Engineer: This site mixes exposed hydrophobic side chains with aspartates and histidines, so a binder has to cover greasy surface while accommodating polar neighbours. The target is the bacterial PTS system glucitol/sorbitol-specific EIIA component: MMIYCARIVAIGLFVADGLTDKMLITFDSNGPKDCLDYSLSLEPSFREESLMILPGDRLMLAGHDYLVTAVGKGAQQALFELGHLTLVFNGDLNPCHVGAVHLSGPVPNLRDLHGNLVIEEGRP

The starting nanobody is: QLQLVESGGGLVQAGGSMRLSCAASGSTSSPYMGWHRQAPGKQRELVAAIYLVLLEYDDSVKGRFTISRDNTKNTVYLQMNSLKVEDTAVYYCARSLGFSPDKLYWGQGTQVTVSS

Modelled complex:
């Protein structure tokens, strides 16, 4: 079942630097300008407020289907209110900060950061 | 090179207030700004942090401490109210160099002592 969907509409100035750290930040395209420099800009199209993003869920981005391995306590609220995620591509089981979502899978290529970001419930 | 200068520490009575400041010199656009503290014989622990727009507080300081920033001065602040003897520690400012909060630059620390 889909939890979240957004269209990628811009790539911020510092996104490439973040990828070298295995990190990718997002914000709604209406977000603060200095935050958008760090971020994929998103236009959300769907959110399911009755569902929680949990370890074991799937995140589809840049042609990859990632396993969610950790979710920071404030990550879903930041995503739903601001379009703000901190994605960490290191497969860790503990979030590195309150807004982080950790993923198992390769760091995406900058050139592939288009299309949609989708989060779905994982299946047993 | 990134340099962090803390100020504002010292001695305060329990129940009192104190404001710490940390000015960064050098060019940085790092998303992490934080305050950590180390009590005698203990590990350095997170007190409060800003990661872009997200705020994080240790449970022991929620409601008493407020982290904030002034982007025009490249400065981060820690407002500490309702201080307790248990808050006695050296307080360190931290900034990330890149995106990861696992790679931090540290200030030299400022002593905060809360007397009963």
């Amino acid at each position: 079942m889909m939890i979240y969907c957004a269209r990628i509409v811009a790539i911020g100035l510092f996104v490439a630097d973040g990828l070298t750290d295995k990190m990718l930040i997002t914000f709604d395209s209406n977000g603060p300008k200095d935050c958008l420099d760090y971020s994929l800009s998103l236009e959300p199209s769907f959110r399911e407020e009755s569902l929680m993003i949990l370890p074991g869920d799937r995140l589809m981005l840049a042609g990859h289907d990632y396993l969610v391995t950790a979710v920071g306590k404030g990550a879903q609220q930041a995503l739903f209110e601001l379009g703000h995620l901190t994605l960490v591509f290191n497969g860790d089981l503990n979030p590195c900060h309150v807004g982080a979502v950790h993923l198992s899978g390769p760091v995406p290529n900058l050139r592939d950061l288009h299309g949609n970001l989708v989060i779905e419930e994982g299946r047993p | 090179q990134l340099q962090l200068v803390e100020s504002g520490g010292g001695l305060v009575q329990a129940g009192g207030s104190m404001r710490l400041s940390c000015a960064a010199s050098g060019s940085t656009s790092s998303p992490y700004m934080g305050w950590h503290r180390q009590a005698p014989g203990k590990q350095r622990e997170l007190v409060a942090a800003i990661y872009l727009v997200l705020l994080e507080y240790d449970d022991s300081v929620k409601g008493r401490f407020t982290i904030s920033r002034d982007n025009t001065k490249n400065t981060v602040y820690l407002q500490m109210n309702s201080l307790k003897v248990e808050d006695t520690a050296v307080y360190y400012c931290a900034r990330s160099l890149g995106f990861s909060p696992d790679k931090l630059y540290w200030g030299q620390g400022t002593q905060v002592t809360v007397s009963s």

Analyst: Every structure and binding outcome here is computed, and none is measured. Numbering runs sequentially along each chain and follows no antibody scheme.

Engineer: The binder's Ser29, in CDR1, touches target Phe14 and makes a backbone hydrogen bond to Tyr38. Its Glu56, in CDR2, meets target Val98. Does Ser29Leu with Glu56Trp enhance binding?

Analyst: No, it reduces predicted binding. No reliable bound arrangement emerges, and the effects of the two changes cannot be separated.

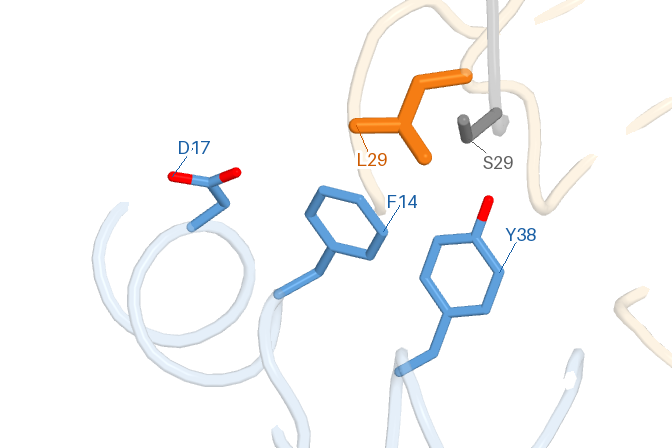
Ser29Leu near target Phe14, Asp17 and Tyr38, with the old side chain gray, the new one orange and target residues blue. Dashes in these pictures mark polar contacts in a single prediction; the text follows the consensus of the predictions, so the two can differ.

Engineer: Phe99, in CDR3, sits among target Phe14, Asp17, Gly18, Asp21, Met23, Ile25 and Tyr38, its backbone hydrogen-bonded to Asp21. Is Phe99Trp worse than the start?

Analyst: Yes, it is predicted to be worse, with uncertain placement. The larger indole may not fit that pocket.

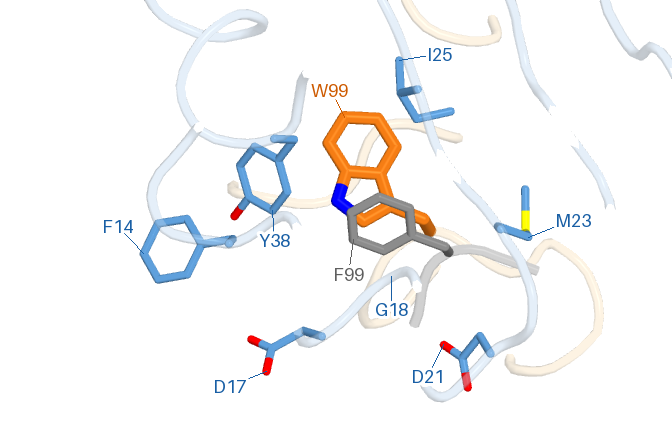
Phe99Trp among target Phe14, Asp21, Ile25 and Tyr38.

Engineer: Beside that pocket, binder Ser100 grazes target Asp21 and Met23. What would you expect from Glu56Arg, Phe99Leu and Ser100Thr together?

Analyst: Expect much weaker binding. The model settles on no arrangement. Losing the aromatic ring is a plausible cause, but any of the changes could contribute.

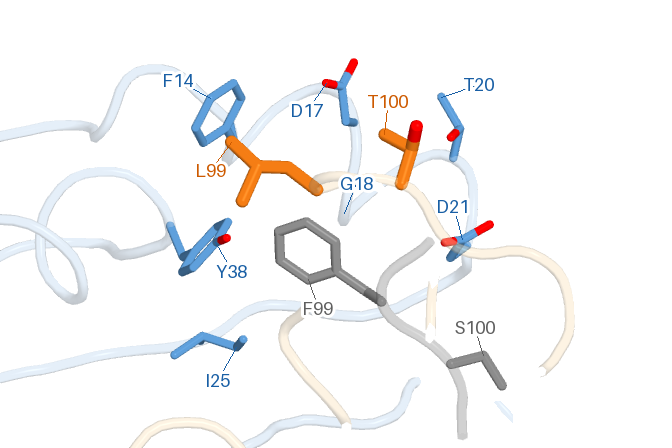
Phe99Leu and Ser100Thr, laid onto the earlier pose, near target Phe14, Asp21 and Tyr38.

Engineer: Tyr51, in CDR2, lies against target Ile25, Thr86 and His97. Is Tyr51Gln a stronger or weaker binder?

Analyst: Weaker in the prediction, and not reliably placed. Glutamine can hydrogen-bond, but probably cannot replace the ring's broad packing surface.

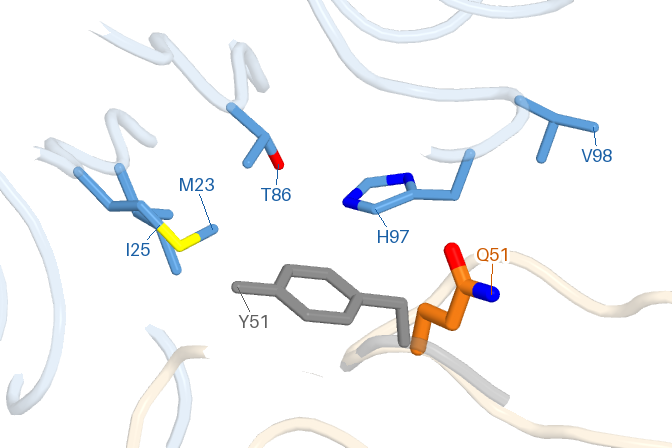
Tyr51Gln beside target Ile25, Thr86 and His97.

Engineer: Leu54, also in CDR2, rests on target His84. Does Leu54Asp enhance binding?

Analyst: Yes, predicted binding improves, and this becomes the working design. Asp54 hydrogen-bonds to target His84 and touches His97. Binder Val53 also reaches His84, while Ser29 leaves target Phe14. A short carboxylate likely suits these histidines because it can accept a hydrogen bond, which leucine cannot.

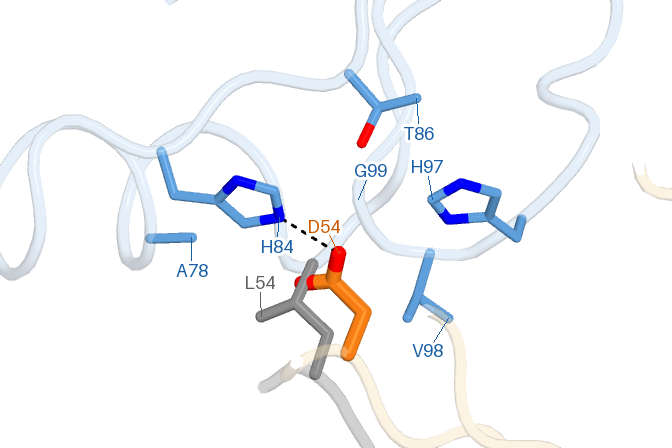
Leu54Asp beside target His84 and His97.

Engineer: Binder Ser29 retains its backbone bond, Tyr51 keeps its contacts, and Pro101 in CDR3 touches target Met23 and Cys96. Is a variant with Ser29Phe, Tyr51Asn and Pro101Leu worse?

Analyst: Yes, far worse as modelled, with no dependable placement. Removing the tyrosine ring may hurt again, and replacing proline may loosen the loop, but neither is isolated here.

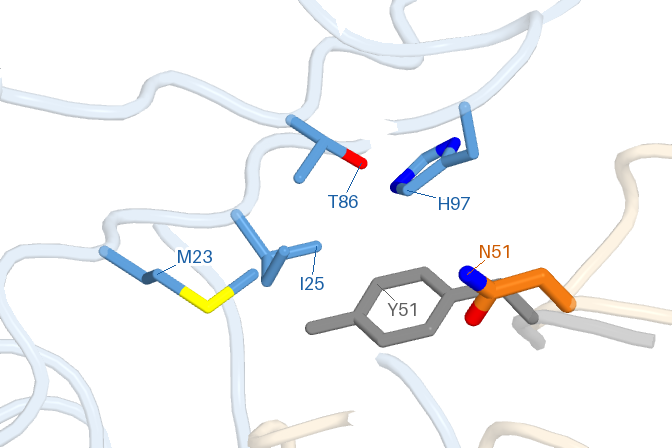
Tyr51Asn near target Ile25, Thr86 and His97.

Engineer: What would you expect from Asp54Asn with Phe99Tyr, altering both the partner of target His84 and the pocket ring?

Analyst: Expect much weaker binding. The complex is unresolved. One change removes a charge and the other adds a hydroxyl in close quarters, and either could be costly.

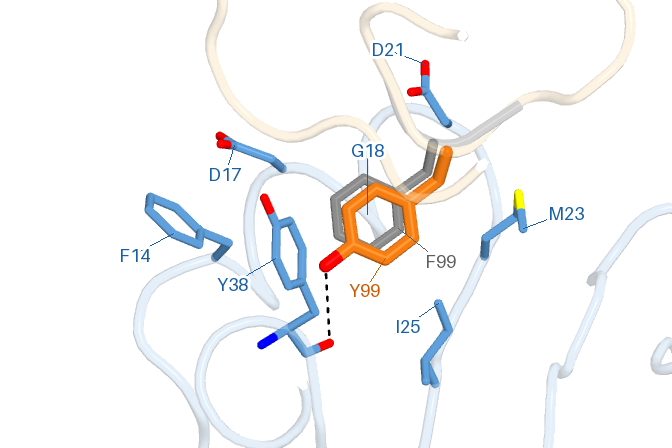
Phe99Tyr among target Phe14, Asp21, Met23 and Tyr38.

Engineer: Asp54 bonds to target His84 and leans on His97. Is Asp54Tyr stronger or weaker?

Analyst: Weaker, by prediction. Tyr54 still hydrogen-bonds to His84, binder Arg69 gains a salt bridge to target Asp34, and Ser29 touches target Phe14 and Asp17. However, Ser29 loses its backbone bond, and Tyr51 leaves target Thr86 and His97. The bulky ring seems to shift the interface unfavorably.

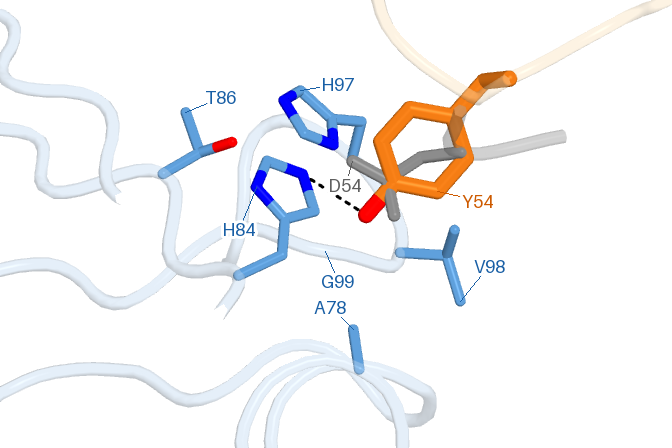
Asp54Tyr near target His84, Thr86 and His97.

Engineer: Gly98, in CDR3, only brushes target Asp21, while Tyr51 covers target Ile25, Thr86 and His97. Does Tyr51Ser with Gly98Lys enhance binding?

Analyst: No, computed binding falls sharply, leaving no trustworthy geometry. Serine lacks the ring and lysine may restrict the loop's shape, though their shares are unknown.

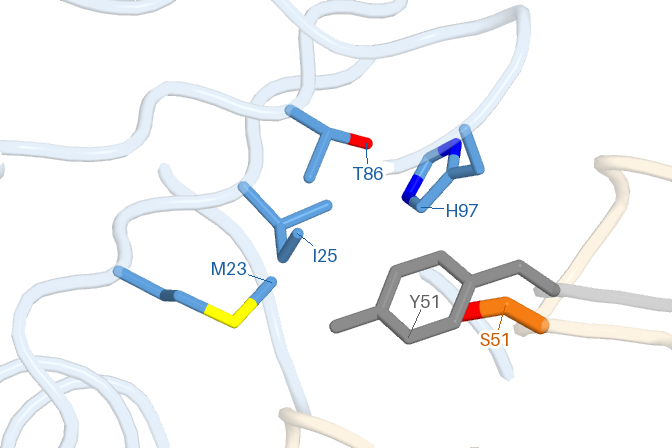
Tyr51Ser beside target Met23, Ile25 and His97.

Engineer: Ser29 has its backbone bond to target Tyr38, and Val53 touches target Phe27 and His84. Is Ser29Ile with Val53Leu worse than the working design?

Analyst: No, it is predicted to be better, and both changes carry forward. Ile29 trades the bond for packing against target Phe14 and Asp17. Leu53 meets target Phe27 and Cys35, while Tyr51 loses target Thr86. Added hydrophobic contact may explain the gain, but this variant cannot credit either change alone.

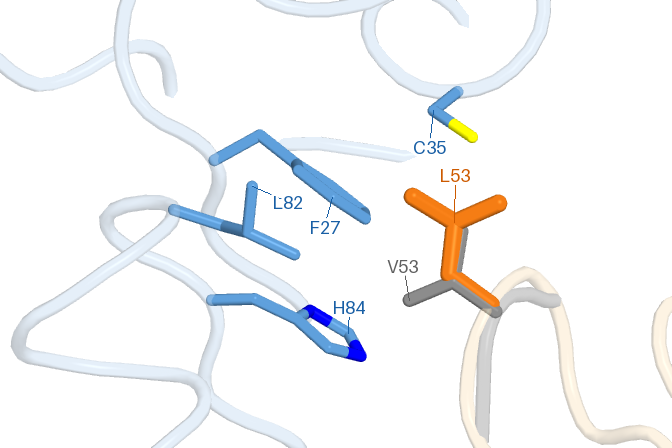
Val53Leu near target Phe27, Cys35 and His84.

Engineer: Leu55, in CDR2, hardly reaches target Val98. What would you expect from Leu55Ile?

Analyst: Expect roughly unchanged binding, so the working design stays. Ile55 remains peripheral, which probably explains the tolerance, although Pro101 loses target Cys96.

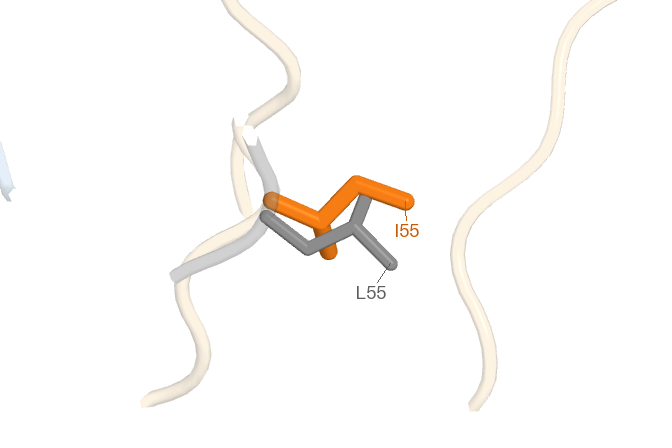
Leu55Ile, with no target residue close enough to draw.

Engineer: Ser100 likewise only skims target Asp21 and Met23. Is Leu55Ile with Ser100Asp stronger or weaker?

Analyst: Neither, it is modelled about on par and is not adopted. Both new side chains stay at the margin, apparently contributing little.

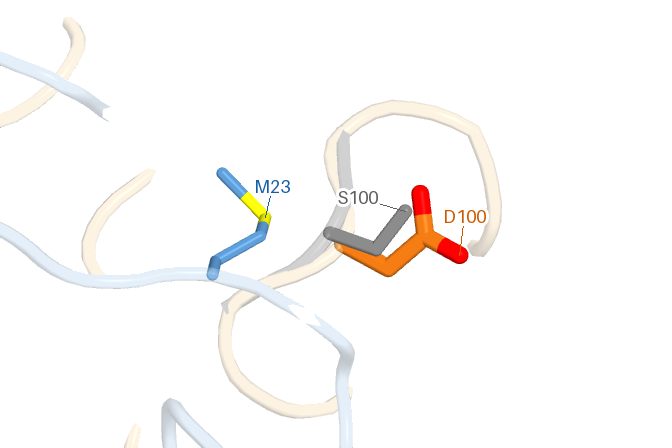
Ser100Asp, from the paired variant, near target Met23.

Engineer: Does Ser100Asp alone, at that same edge, enhance binding?

Analyst: No, predicted binding is essentially unaltered. Asp100 scarcely meets target Asp21 and Met23, perhaps too little for the like charges to matter.

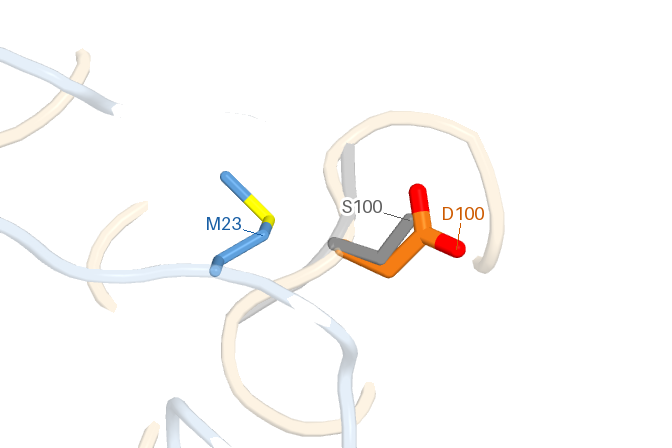
Ser100Asp alone near target Met23.

Engineer: Asp54 still hydrogen-bonds to target His84. Is Asp54Asn alone worse?

Analyst: Yes, far worse in the prediction, with no convincing complex. Asparagine is nearly the same size, so the carboxylate's charge or its paired acceptor oxygens likely matter.

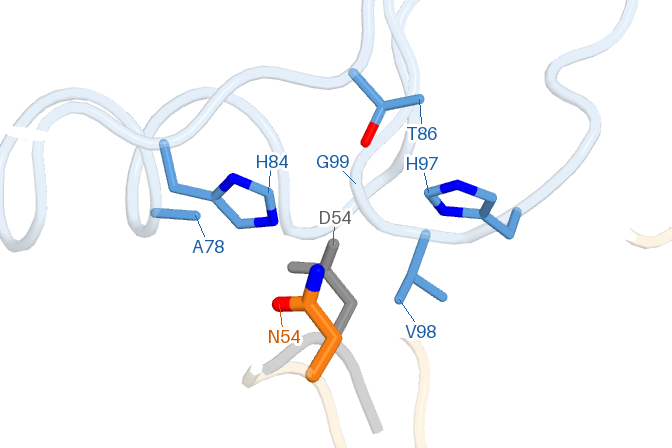
Asp54Asn beside target His84 and His97.

Engineer: With Phe99 in the pocket and Ser100 at its rim, what would you expect from Phe99Ile plus Ser100Ile?

Analyst: Expect a large loss of binding. Placement is uncertain, but branched isoleucine is probably a poor substitute for a flat ring. Ser100Ile may also contribute.

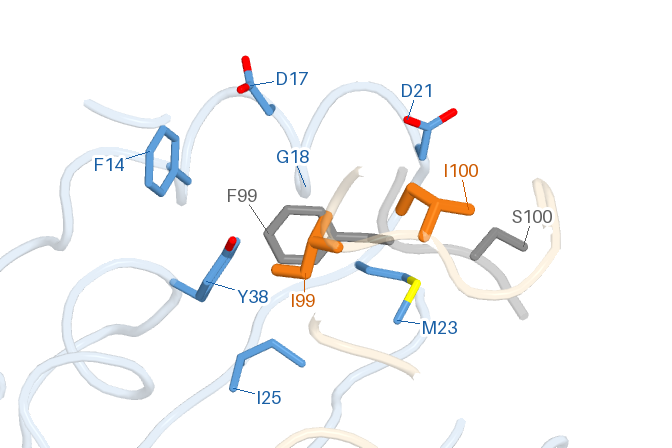
Phe99Ile and Ser100Ile near target Phe14, Asp21 and Met23.

Engineer: Is Phe99Met, replacing only the ring between target Phe14, Ile25 and Tyr38, stronger or weaker?

Analyst: Much weaker as computed, and without a settled orientation. Flexible hydrophobic bulk seems insufficient. Together with the tryptophan variant, this suggests the pocket selects phenylalanine's size and shape.

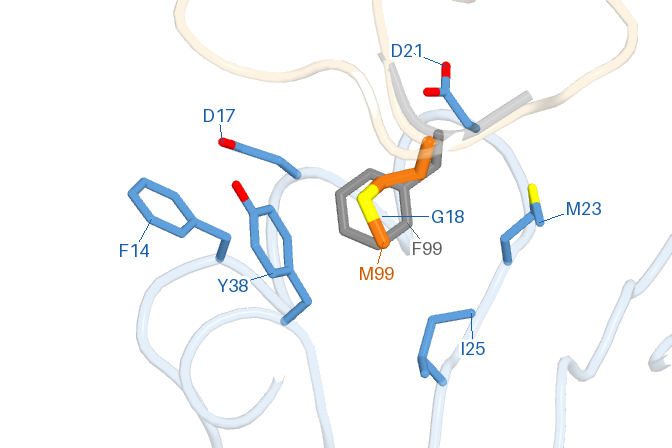
Phe99Met among target Phe14, Ile25 and Tyr38.

Engineer: Thr28, in CDR1, has no consistent target contact. Does Thr28Tyr enhance binding?

Analyst: No, it reduces predicted binding. Tyr28 finds no steady partner either, while neighbouring Ile29 loses target Phe14 and Asp17 and gains a backbone bond to Tyr38. The cost is probably indirect, through a shifted loop.

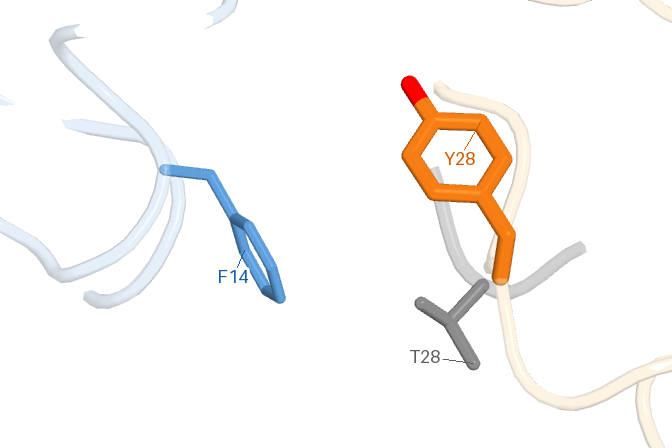
Thr28Tyr near target Phe14.

Engineer: Leu53 contacts target Phe27 and Cys35, while Leu55 and Ser100 remain at the fringe. Is combining Leu53Val, Leu55Ile and Ser100Asp worse?

Analyst: No, it is predicted to be better and becomes the working design. Val53 touches target Phe27 and His84 again, and the other two stay peripheral. Since that pair is neutral without it, the gain points to valine, which may fit better beside His84.

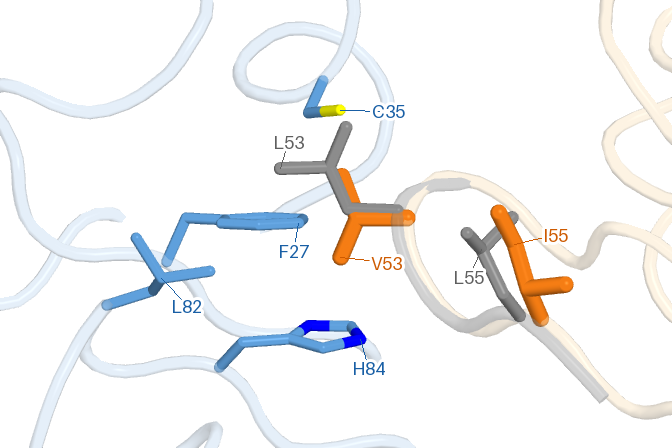
Leu53Val and Leu55Ile with target Phe27, Cys35 and His84.

Engineer: Leu52, in CDR2, nestles against target Ile25, Cys35 and Tyr38, and Glu56 touches target Val98. What would you expect from Leu52Thr with Glu56Arg?

Analyst: Expect much weaker binding. Thr52 touches target Ile25, Phe27 and Tyr38 and hydrogen-bonds to His84, while Arg56 has no stable partner. Binder Arg69 and Asn71 gain contacts with target Asp34, but Ile29 loses target Asp17, and Asp54 loses both histidines. Disrupting that aspartate likely outweighs the gains, whichever change is responsible.

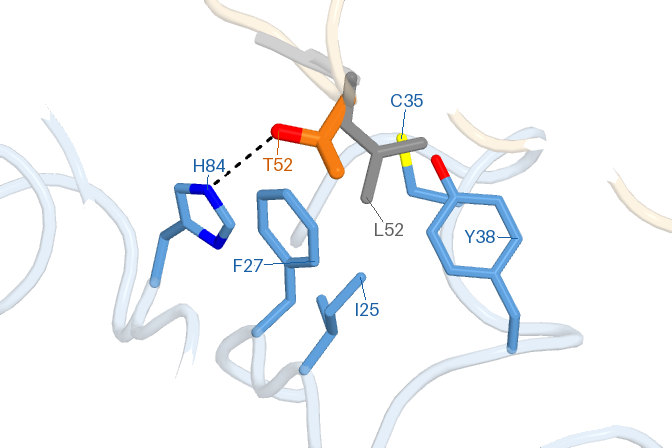
Leu52Thr among target Ile25, Phe27, Tyr38 and His84.

Engineer: Which design ranks best overall?

Analyst: The one carrying Ser29Ile, Leu54Asp, Leu55Ile and Ser100Asp. It has a confidently modelled interface and is predicted to bind far better than the start: QLQLVESGGGLVQAGGSMRLSCAASGSTISPYMGWHRQAPGKQRELVAAIYLVDIEYDDSVKGRFTISRDNTKNTVYLQMNSLKVEDTAVYYCARSLGFDPDKLYWGQGTQVTVSS

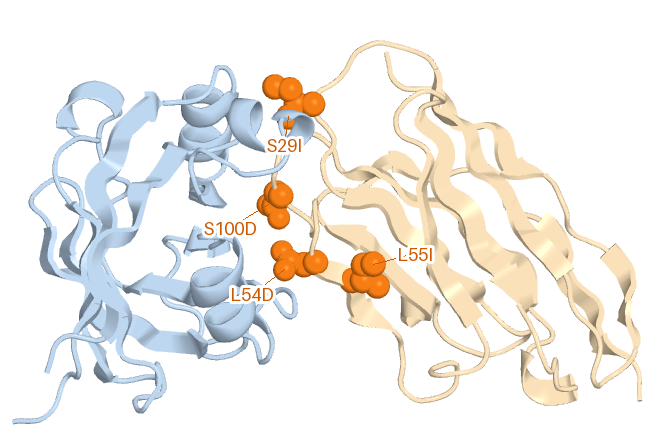
The final complex, with the target pale blue, the binder pale orange and side chains that differ from the start as orange spheres.

Engineer: What does this target want from a binder?

Analyst: The predictions favor phenylalanine at binder position 99, in the pocket around target Phe14, Met23, Ile25 and Tyr38, and aspartate at 54, bonded to target His84. They also favor tyrosine at 51 over target Ile25 and His97, and compact valine at 53 against target Phe27. Hydrophobic Ile29 and Leu52 appear useful, though neither is varied alone. Positions 55 and 100 tolerate isoleucine and aspartate respectively.

They argue against replacing the rings at 51 and 99, neutralizing or enlarging Asp54, and placing a bulky ring at 28. New contacts, even a salt bridge, need not improve predicted binding when existing ones are lost.